# Mutating a nanobody against ribonuclease VapC

The target is ribonuclease VapC from Acidobacteriota, a member of a family of RNA-cleaving bacterial toxins.

Target sequence: MILPDVNILLYAHDENSEFHAVASAWLKSVLSTEQVFFSWHTITGFLRIITNHRVSANPLTIVQAVEIVESWLEPDNSHLISLEKKNWPLFSAMLTDGQASGNLVMDAHLAAMAASSGAILASTDRDFLRFSGIKVINPIKDVN

The starting binder is a nanobody (VHH) of 112 residues: EVQLVESGGGLVQAGGSLRLSCVASGIDISEHVMAWYRQPPGNERDWVATIFRTYTDYADSVKGRFTVSRDNAKNTLYLQMNSLEPEDTATYYCWDWDNDIWGQGTLVTVSS

The two are predicted to dock like this:
């Protein structure tokens, strides 16, 4: 079970990136072989960045970006998940134990999603080491 | 007061290197989409590089030569510029996309 962070999804669909080939191949493999989890925050983060012409040389159109997200969600082994009220103790523990204030709150949310679903968090970000009770892999460095 | 302050610009010969810094104060930039732009003399600002957490992207003209990075402990964004060419001559700006805040710029001059 895999929960991809937004950075991996950006690399997988940014043809300008030097990591595009590795991230794209990894995501394609995971979508065909694993239970894959997406959050609304990861999807909106992807859409926000991949379509922004001021921070990319070759931004996607919103139509192209929507089609990509549809392709992630079409397989039966793909799941769109969110935290529920019963998960508040887990999320609040991630926030306090990880000292995740300000902009790090979104990291704690993703960590709580991974912990609640039992998924491995796939990210290039070492800041997730602040959260206990989750497993993190880096698809860019950990591939082979 | 919220500020971005660039430094590290100067005169350098072609083939040389410089490292630019952008120090943020009054805000924490660690989770922001940050960018470097440059404005060549008499021209518009052009996008150079973007960083979001560990995700990076580069303009074709600088790919392989420039590296954007940040140090969250120092609340600082960096641009390492290698193999500089006269065409890289510009005022370089850092930009916080999330807050729409620009720095004042630092001048880089590359002589042949």
């Amino acid at each position: 079970m895999i929960l991809p962070d937004v950075n991996i999804l950006l690399y997988a669909h940014d043809e300008n990136s030097e990591f595009h080939a590795v991230a794209s191949a990894w995501l394609k493999s995971v979508l065909s072989t694993e239970q894959v989890f997406f959050s609304w925050h990861t999807i909106t983060g992807f859409l926000r960045i991949i379509t922004n012409h001021r921070v990319s040389a070759n931004p996607l159109t919103i139509v192209q970006a929507v089609e990509i997200v549809e392709s992630w969600l079409e397989p039966d082994n793909s799941h769109l998940i969110s935290l529920e009220k019963k998960n508040w103790p887990l999320f609040s523990a991630m926030l306090t134990d990880g000292q995740a204030s300000g902009n790090l709150v979104m990291d704690a949310h993703l960590a709580a999603m991974a912990a609640s679903s039992g998924a491995i968090l796939a990210s290039t970000d070492r800041d997730f080491l602040r959260f206990s009770g989750i497993k993190v892999i880096n698809p860019i460095k950990d591939v082979n | 007061e919220v500020q971005l302050v660039e430094s590290g610009g100067g005169l350098v010969q072609a083939g040389g290197s410089l490292r630019l810094s952008c120090v943020a104060s009054g805000i924490d930039i660690s989770e922001h989409v940050m960018a470097w732009y440059r404005q060549p003399p008499g021209n518009e600002r052009d996008w150079v590089a973007t960083i979001f957490r560990t995700y990076t992207d580069y303009a074709d003209s600088v790919k392989g030569r420039f590296t954007v990075s940040r140090d969250n402990a120092k609340n600082t964004l960096y641009l390492q510029m290698n193999s500089l060419e006269p065409e890289d001559t510009a005022t370089y700006y850092c930009w916080d996309w999330d807050n729409d805040i620009w720095g004042q710029g630092t001048l880089v001059t590359v002589s042949s």

Both chains are numbered sequentially, with no antibody numbering scheme. The target's site includes an acidic cluster (D5, D107, D125, D127), hydrophobic residues (V6, L10, Y11, I49, V55), a polar loop around D14, and the basic R48 and R54.

All structures and effects on binding here are computed rather than measured, so they may be mistaken. Each design is compared with the parent, the best design up to that point.

## Design 1: E31K, T50M

In CDR1, E31 rests against target N103, close to the like charges of D107, D125 and D127. In CDR2, T50 contacts target V55 and hydrogen-bonds to its backbone. The design is far superior by the score and becomes the parent.

K31 keeps the N103 contact and forms salt bridges with those aspartates, while M50 touches V55 without the hydrogen bond. Turning repulsion into attraction is the likely main gain, though this design cannot separate the mutations.

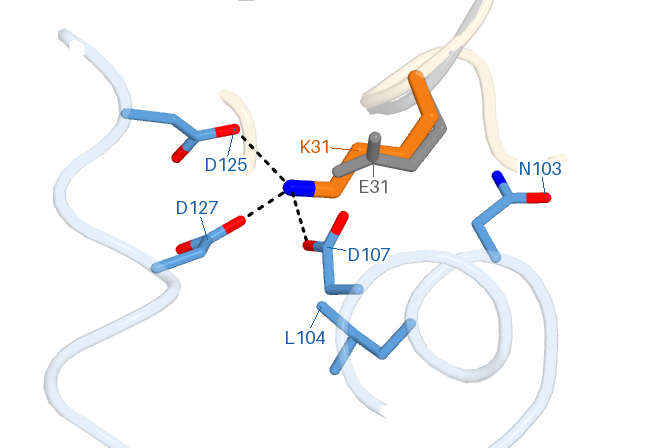
E31K beside target N103, D107, D125 and D127, with the old side chain gray, the new one orange and target residues blue. In every panel, a dashed line is a polar contact in that particular model; the description keeps to bonds found in a majority of the models.

## Design 2: K31Q, D57F

K31 pairs with the target's acidic cluster. D57, in CDR2, hydrogen-bonds to the backbone of target A57 but lies near the like-charged D14. By the score, the result is far inferior.

No reliable binding arrangement is predicted. Losing the positive charge and placing a bulky ring beside a polar loop could both contribute.

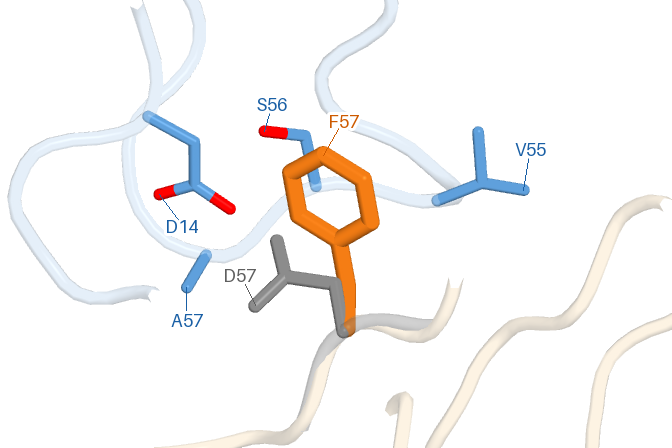
D57F overlaid on the parent's pose, near target D14, V55, S56 and A57.

## Design 3: I29L, K31G, M50T, D57S

I29, in CDR1, has no consistent target contact. K31 bridges to the target's aspartates, M50 touches target V55, and D57 sits near target D14. This combination is inferior by the score.

L29 also lacks a steady contact, G31 only grazes N103, and T50 regains its bond to the V55 backbone. S57 hydrogen-bonds to target D14 and the N16 backbone and lies against S17. These bonds, and others gained by binder T56, probably cannot offset the lost salt bridges and methionine.

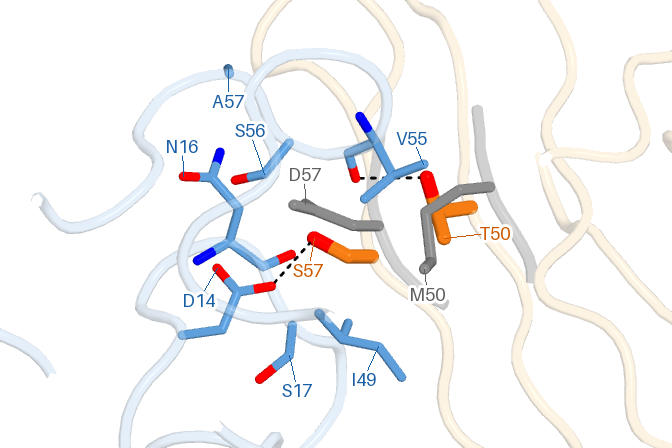
D57S and M50T with target D14, N16, S17, I49 and V55.

## Design 4: Y55S

Binder Y55, in CDR2, lies against target L10 and Y11 and hydrogen-bonds to D14. The serine variant is far inferior by the score.

The model cannot place it confidently on the target. Serine keeps a hydroxyl but presumably lacks the reach and ring surface to serve both roles.

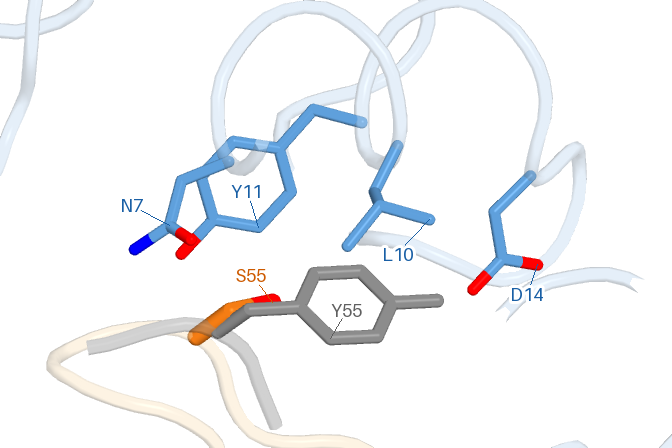
Y55S with target N7, L10, Y11 and D14.

## Design 5: F52N

F52, in CDR2, nestles against target V6 and I49. With asparagine there, the design is far inferior by the score.

Binder N52 makes a backbone hydrogen bond to target N7 but loses the hydrophobic contacts, and binder W97 now touches I49. A small polar amide seems a poor cover for this nonpolar patch.

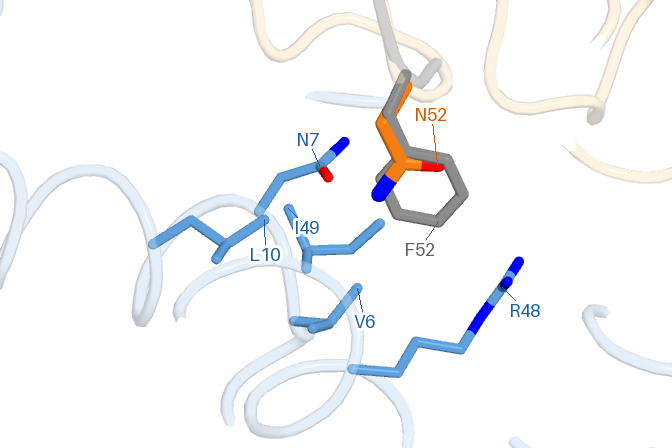
F52N among target V6, N7, L10, R48 and I49.

## Design 6: M50T

M50 leans on target V55. Restoring threonine gives a design that is inferior by the score, so methionine stays.

T50 recovers the hydrogen bond to the V55 backbone, and binder T56 gains a backbone bond to target Y11. The contacts do not explain the decline, though methionine may fill the space better. Some of design 1's gain therefore appears to come from M50.

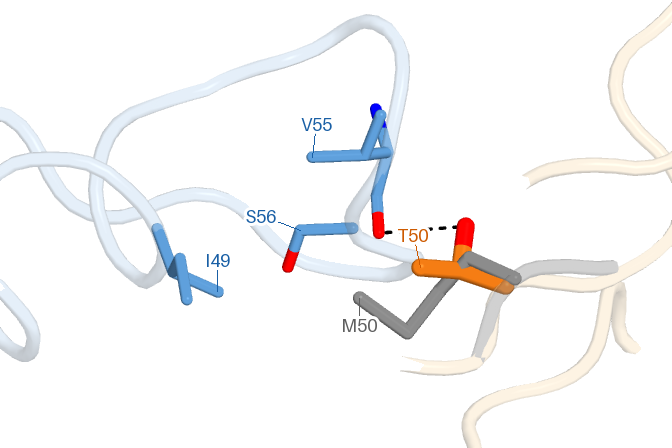
M50T beside target I49, V55 and S56.

## Design 7: D28P, K31V, Y55R, D98S

In CDR1, D28 makes a backbone hydrogen bond to target N103, and K31 meets the acidic cluster. Y55 covers target L10 and Y11, while D98, in CDR3, forms a salt bridge with target R48. The outcome is far inferior by the score.

No dependable pose emerges. The mutations remove salt bridges and an aromatic contact and constrain the CDR1 backbone, so the loss cannot be assigned to any one.

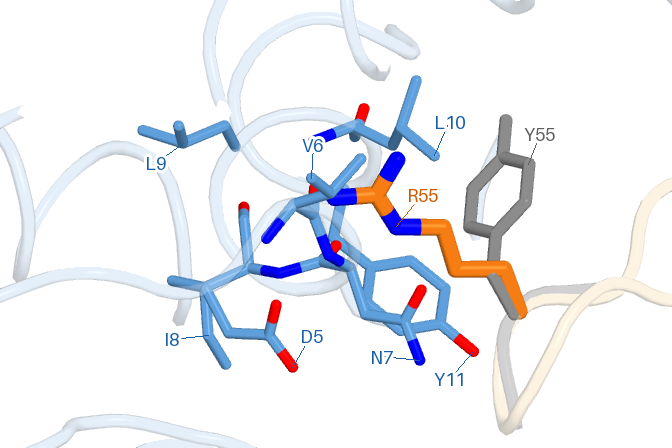
Y55R overlaid on the parent's pose, near target V6, N7, L10 and Y11.

## Design 8: M50T, R53Q, D57T, D98E

M50 touches target V55, and R53, in CDR2, contacts target N7 and pairs with D107 and D125. D57 lies near target D14, and D98 pairs with target R48. Superior by the score, this design becomes the parent with all its mutations.

T50 bonds to the V55 backbone again, Q53 hydrogen-bonds to N7, and E98 keeps the R48 salt bridge. T57 hydrogen-bonds to target D14 and the N16 backbone and touches S17, while binder T56 adds backbone bonds to target Y11 and E18. Relieving repulsion at D14 plausibly helps, and K31 may make the charge of R53 dispensable. Since M50T alone was unfavorable, the gain probably lies among the other mutations.

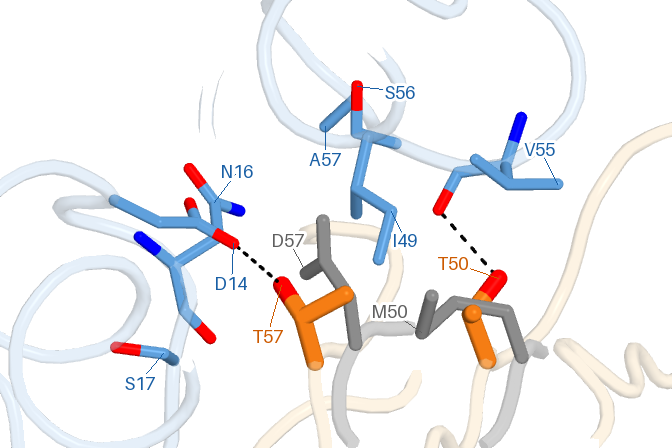
D57T and M50T with target D14, N16, S17, I49 and V55.

## Design 9: W97L

W97, in CDR3, presses against target R48, N52 and V55. The leucine variant is superior by the score and is carried forward.

L97 only brushes those residues. Elsewhere, binder D100 gains a salt bridge with target R54 and framework K63 bonds to the target N16 backbone, while contacts with target S17 and E18 disappear. The smaller side chain may let the nanobody settle differently.

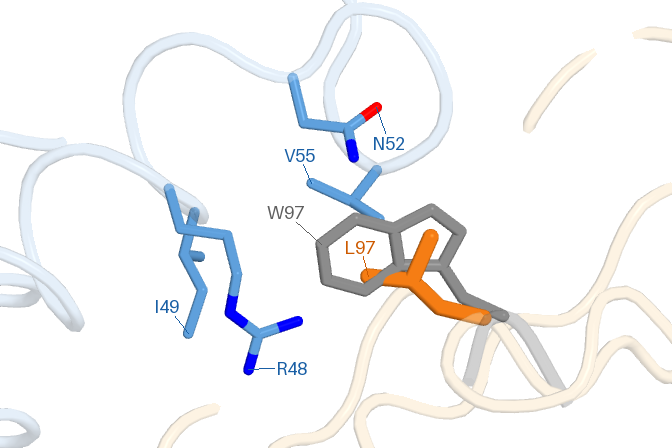
W97L near target R48, I49, N52 and V55.

## Design 10: E98Q

E98 forms a salt bridge with target R48. Its neutral counterpart proves inferior by the score, and glutamate is retained.

Q98 hardly contacts R48. Because the side chains are similar in size, the negative charge is probably what matters.

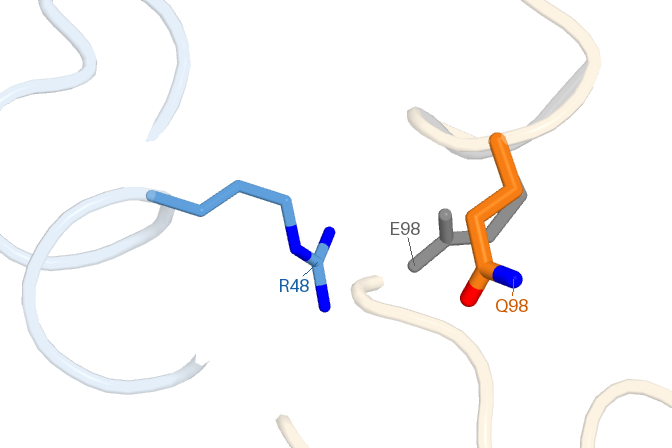
E98Q beside target R48.

## Design 11: T57L

T57 hydrogen-bonds to target D14. By the score, the leucine design is inferior to the parent.

L57 lies against target N16, S17 and S56 but cannot bond to D14, and binder Y55 loses its contact with target N7. This polar loop seems to favor a hydrogen-bond donor over added nonpolar surface.

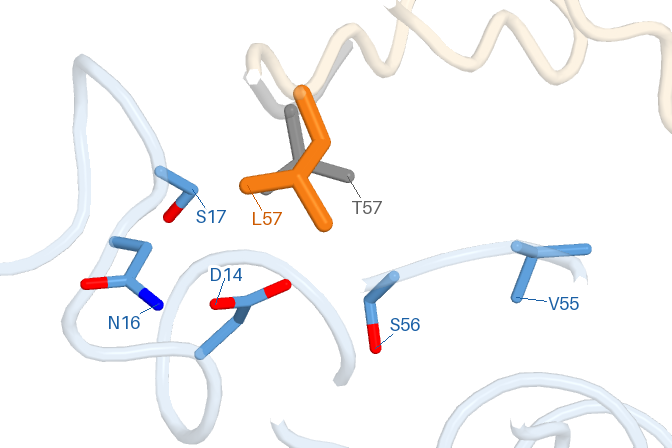
T57L with target D14, N16, S17, V55 and S56.

## Design 12: V33A

V33, in CDR1, contacts target I49 and V55. Trimming it to alanine yields a design that is superior by the score, and this is the new parent.

A33 just grazes I49. Binder S30 gains a backbone hydrogen bond to target N103 and K63 settles against target N16, although T54 no longer rests on target T124. As at position 97, less bulk may allow a better fit nearby.

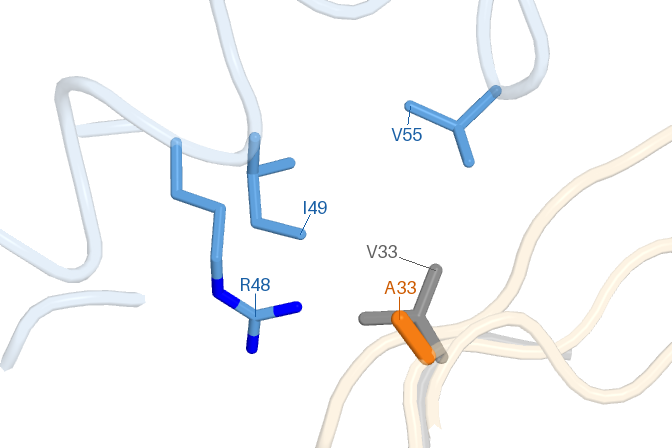
V33A near target R48, I49 and V55.

## Design 13: T56S

T56, in CDR2, hydrogen-bonds to target Y11 through its backbone. The design is about level with the parent by the score, and threonine stays.

Binder S56 makes the same bond, while T54 regains its contact with target T124 and K63 no longer rests against target N16. A backbone interaction probably has little need for threonine's methyl group.

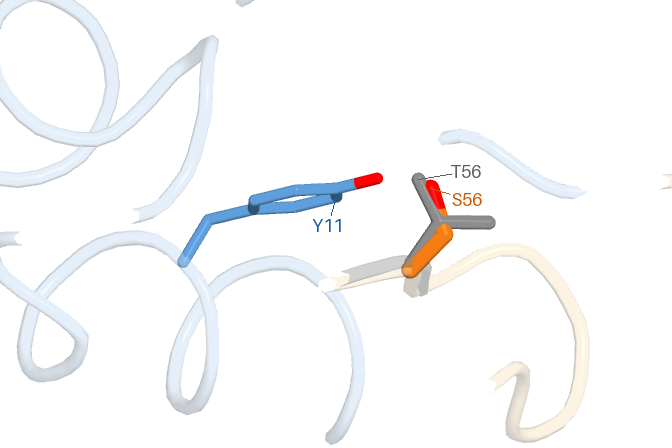
T56S beside target Y11.

## Design 14: I29L, A33V

I29 lightly touches target N103, as A33 does target I49. Together the mutations are inferior by the score, and neither is kept.

L29 has no consistent contact. V33 again meets I49 and V55, but binder S30 loses its backbone bond to N103 and K63 no longer rests against target N16. This largely mirrors design 12, suggesting that valine is responsible, though L29 may contribute.

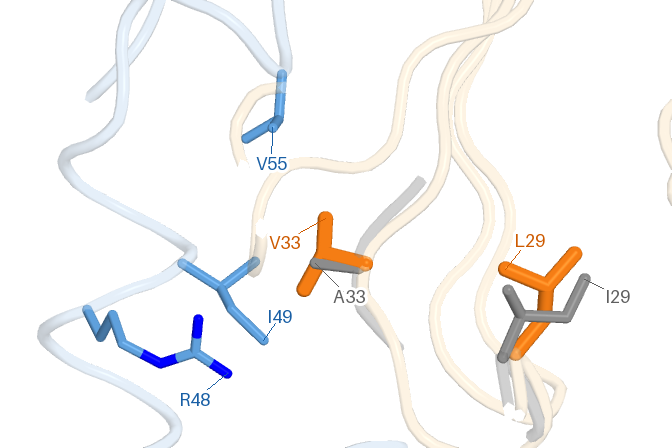
A33V and I29L, with target R48, I49 and V55.

## Design 15: Y55L

Y55 now contacts target N7, L10, Y11 and D14, with a hydrogen bond to D14. Leucine leaves the design far inferior by the score.

The predicted placement is unreliable. Neither leucine's hydrophobicity nor, earlier, serine's hydroxyl is enough, which suggests that the site needs tyrosine's combination of ring and hydroxyl.

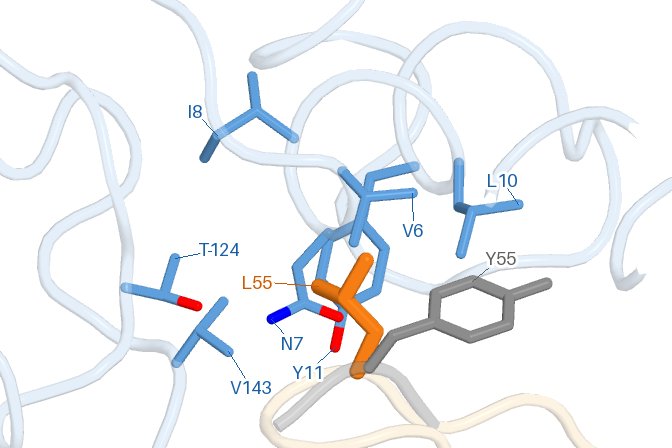
Y55L overlaid on the parent's pose, near target N7, L10, Y11 and T124.

## Design 16: D28Y, I29H, F52G, T54P

D28 bonds through its backbone to target N103, which I29 grazes. F52 covers target V6, L10 and I49. T54, in CDR2, hydrogen-bonds to target N7, T124 and Y11 and touches D125. By the score, this set is far inferior.

The model finds no convincing complex. Glycine removes the ring whose loss was costly in design 5, and proline lacks both a hydroxyl and a backbone NH. Either could disrupt CDR2, but the mutations are not separated.

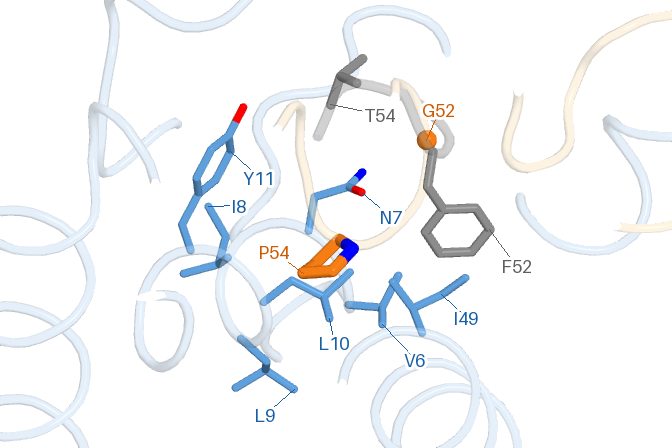
T54P and F52G overlaid on the parent's pose, near target V6, N7, L10, Y11 and I49.

## Design 17: T50M, Y55L

T50 touches target V55 and bonds to its backbone, while Y55 spans target N7, L10, Y11 and D14. The pair is far inferior by the score.

Again the pose is uncertain. Y55L alone had the same effect, so methionine does not rescue it, and its own effect here remains unknown.

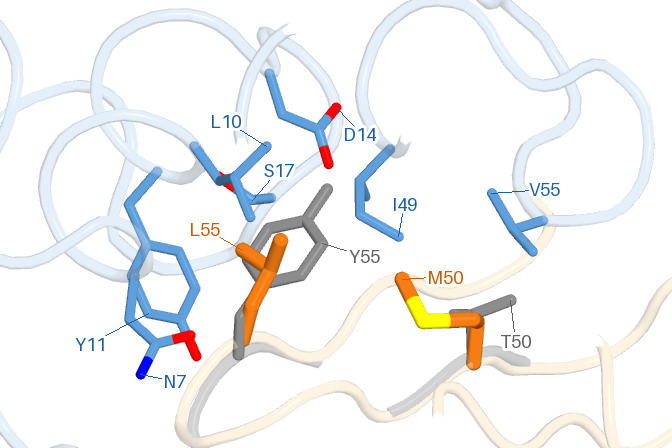
Y55L and T50M overlaid on the parent's pose, with target L10, Y11, D14, I49 and V55.

## What the target wants from a binder

The best overall is design 12, which carries E31K, V33A, R53Q, D57T, W97L and D98E, with position 50 back at threonine. It is far superior to the start by the score, and its interface is predicted with confidence.

Final sequence: EVQLVESGGGLVQAGGSLRLSCVASGIDISKHAMAWYRQPPGNERDWVATIFQTYTTYADSVKGRFTVSRDNAKNTLYLQMNSLEPEDTATYYCWDLENDIWGQGTLVTVSS

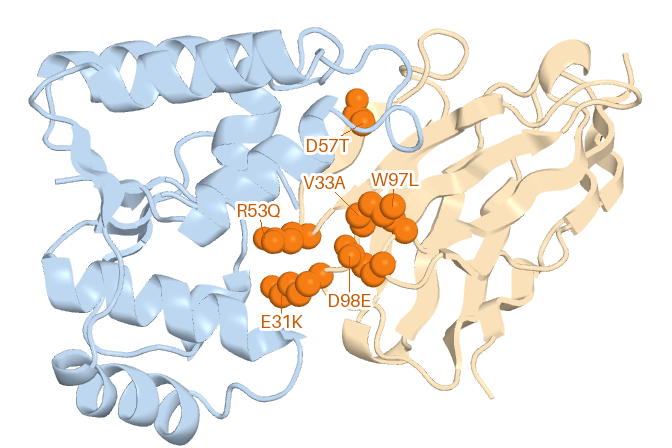
The final complex, with the target pale blue, the binder pale orange and side chains that differ from the start as orange spheres.

The predictions favor an aromatic core in CDR2, with F52 on target V6, L10 and I49, and Y55 on target L10 and Y11, its hydroxyl reaching D14. Around it they favor complementary charge: lysine at binder position 31 for target D107, D125 and D127, and an acid at 98 for target R48. A small neutral hydrogen-bond donor at 57 appears to suit target D14.

Binder Q53 and T54 add modelled hydrogen bonds to target N7, and framework Y37 and W47 meet the target's R54 to A57 loop, though none of these is tested alone. Position 56 accepts serine or threonine, and methionine beats threonine at 50 in the one direct comparison.

The predictions disfavor replacing either CDR2 aromatic with the smaller residues tried, neutralizing position 98, placing leucine at 57 and, less directly, giving up the positive charge at 31. Extra bulk also deserves caution: near target I49 and V55, alanine at 33 and leucine at 97 are predicted to serve better than larger residues that touch the target more.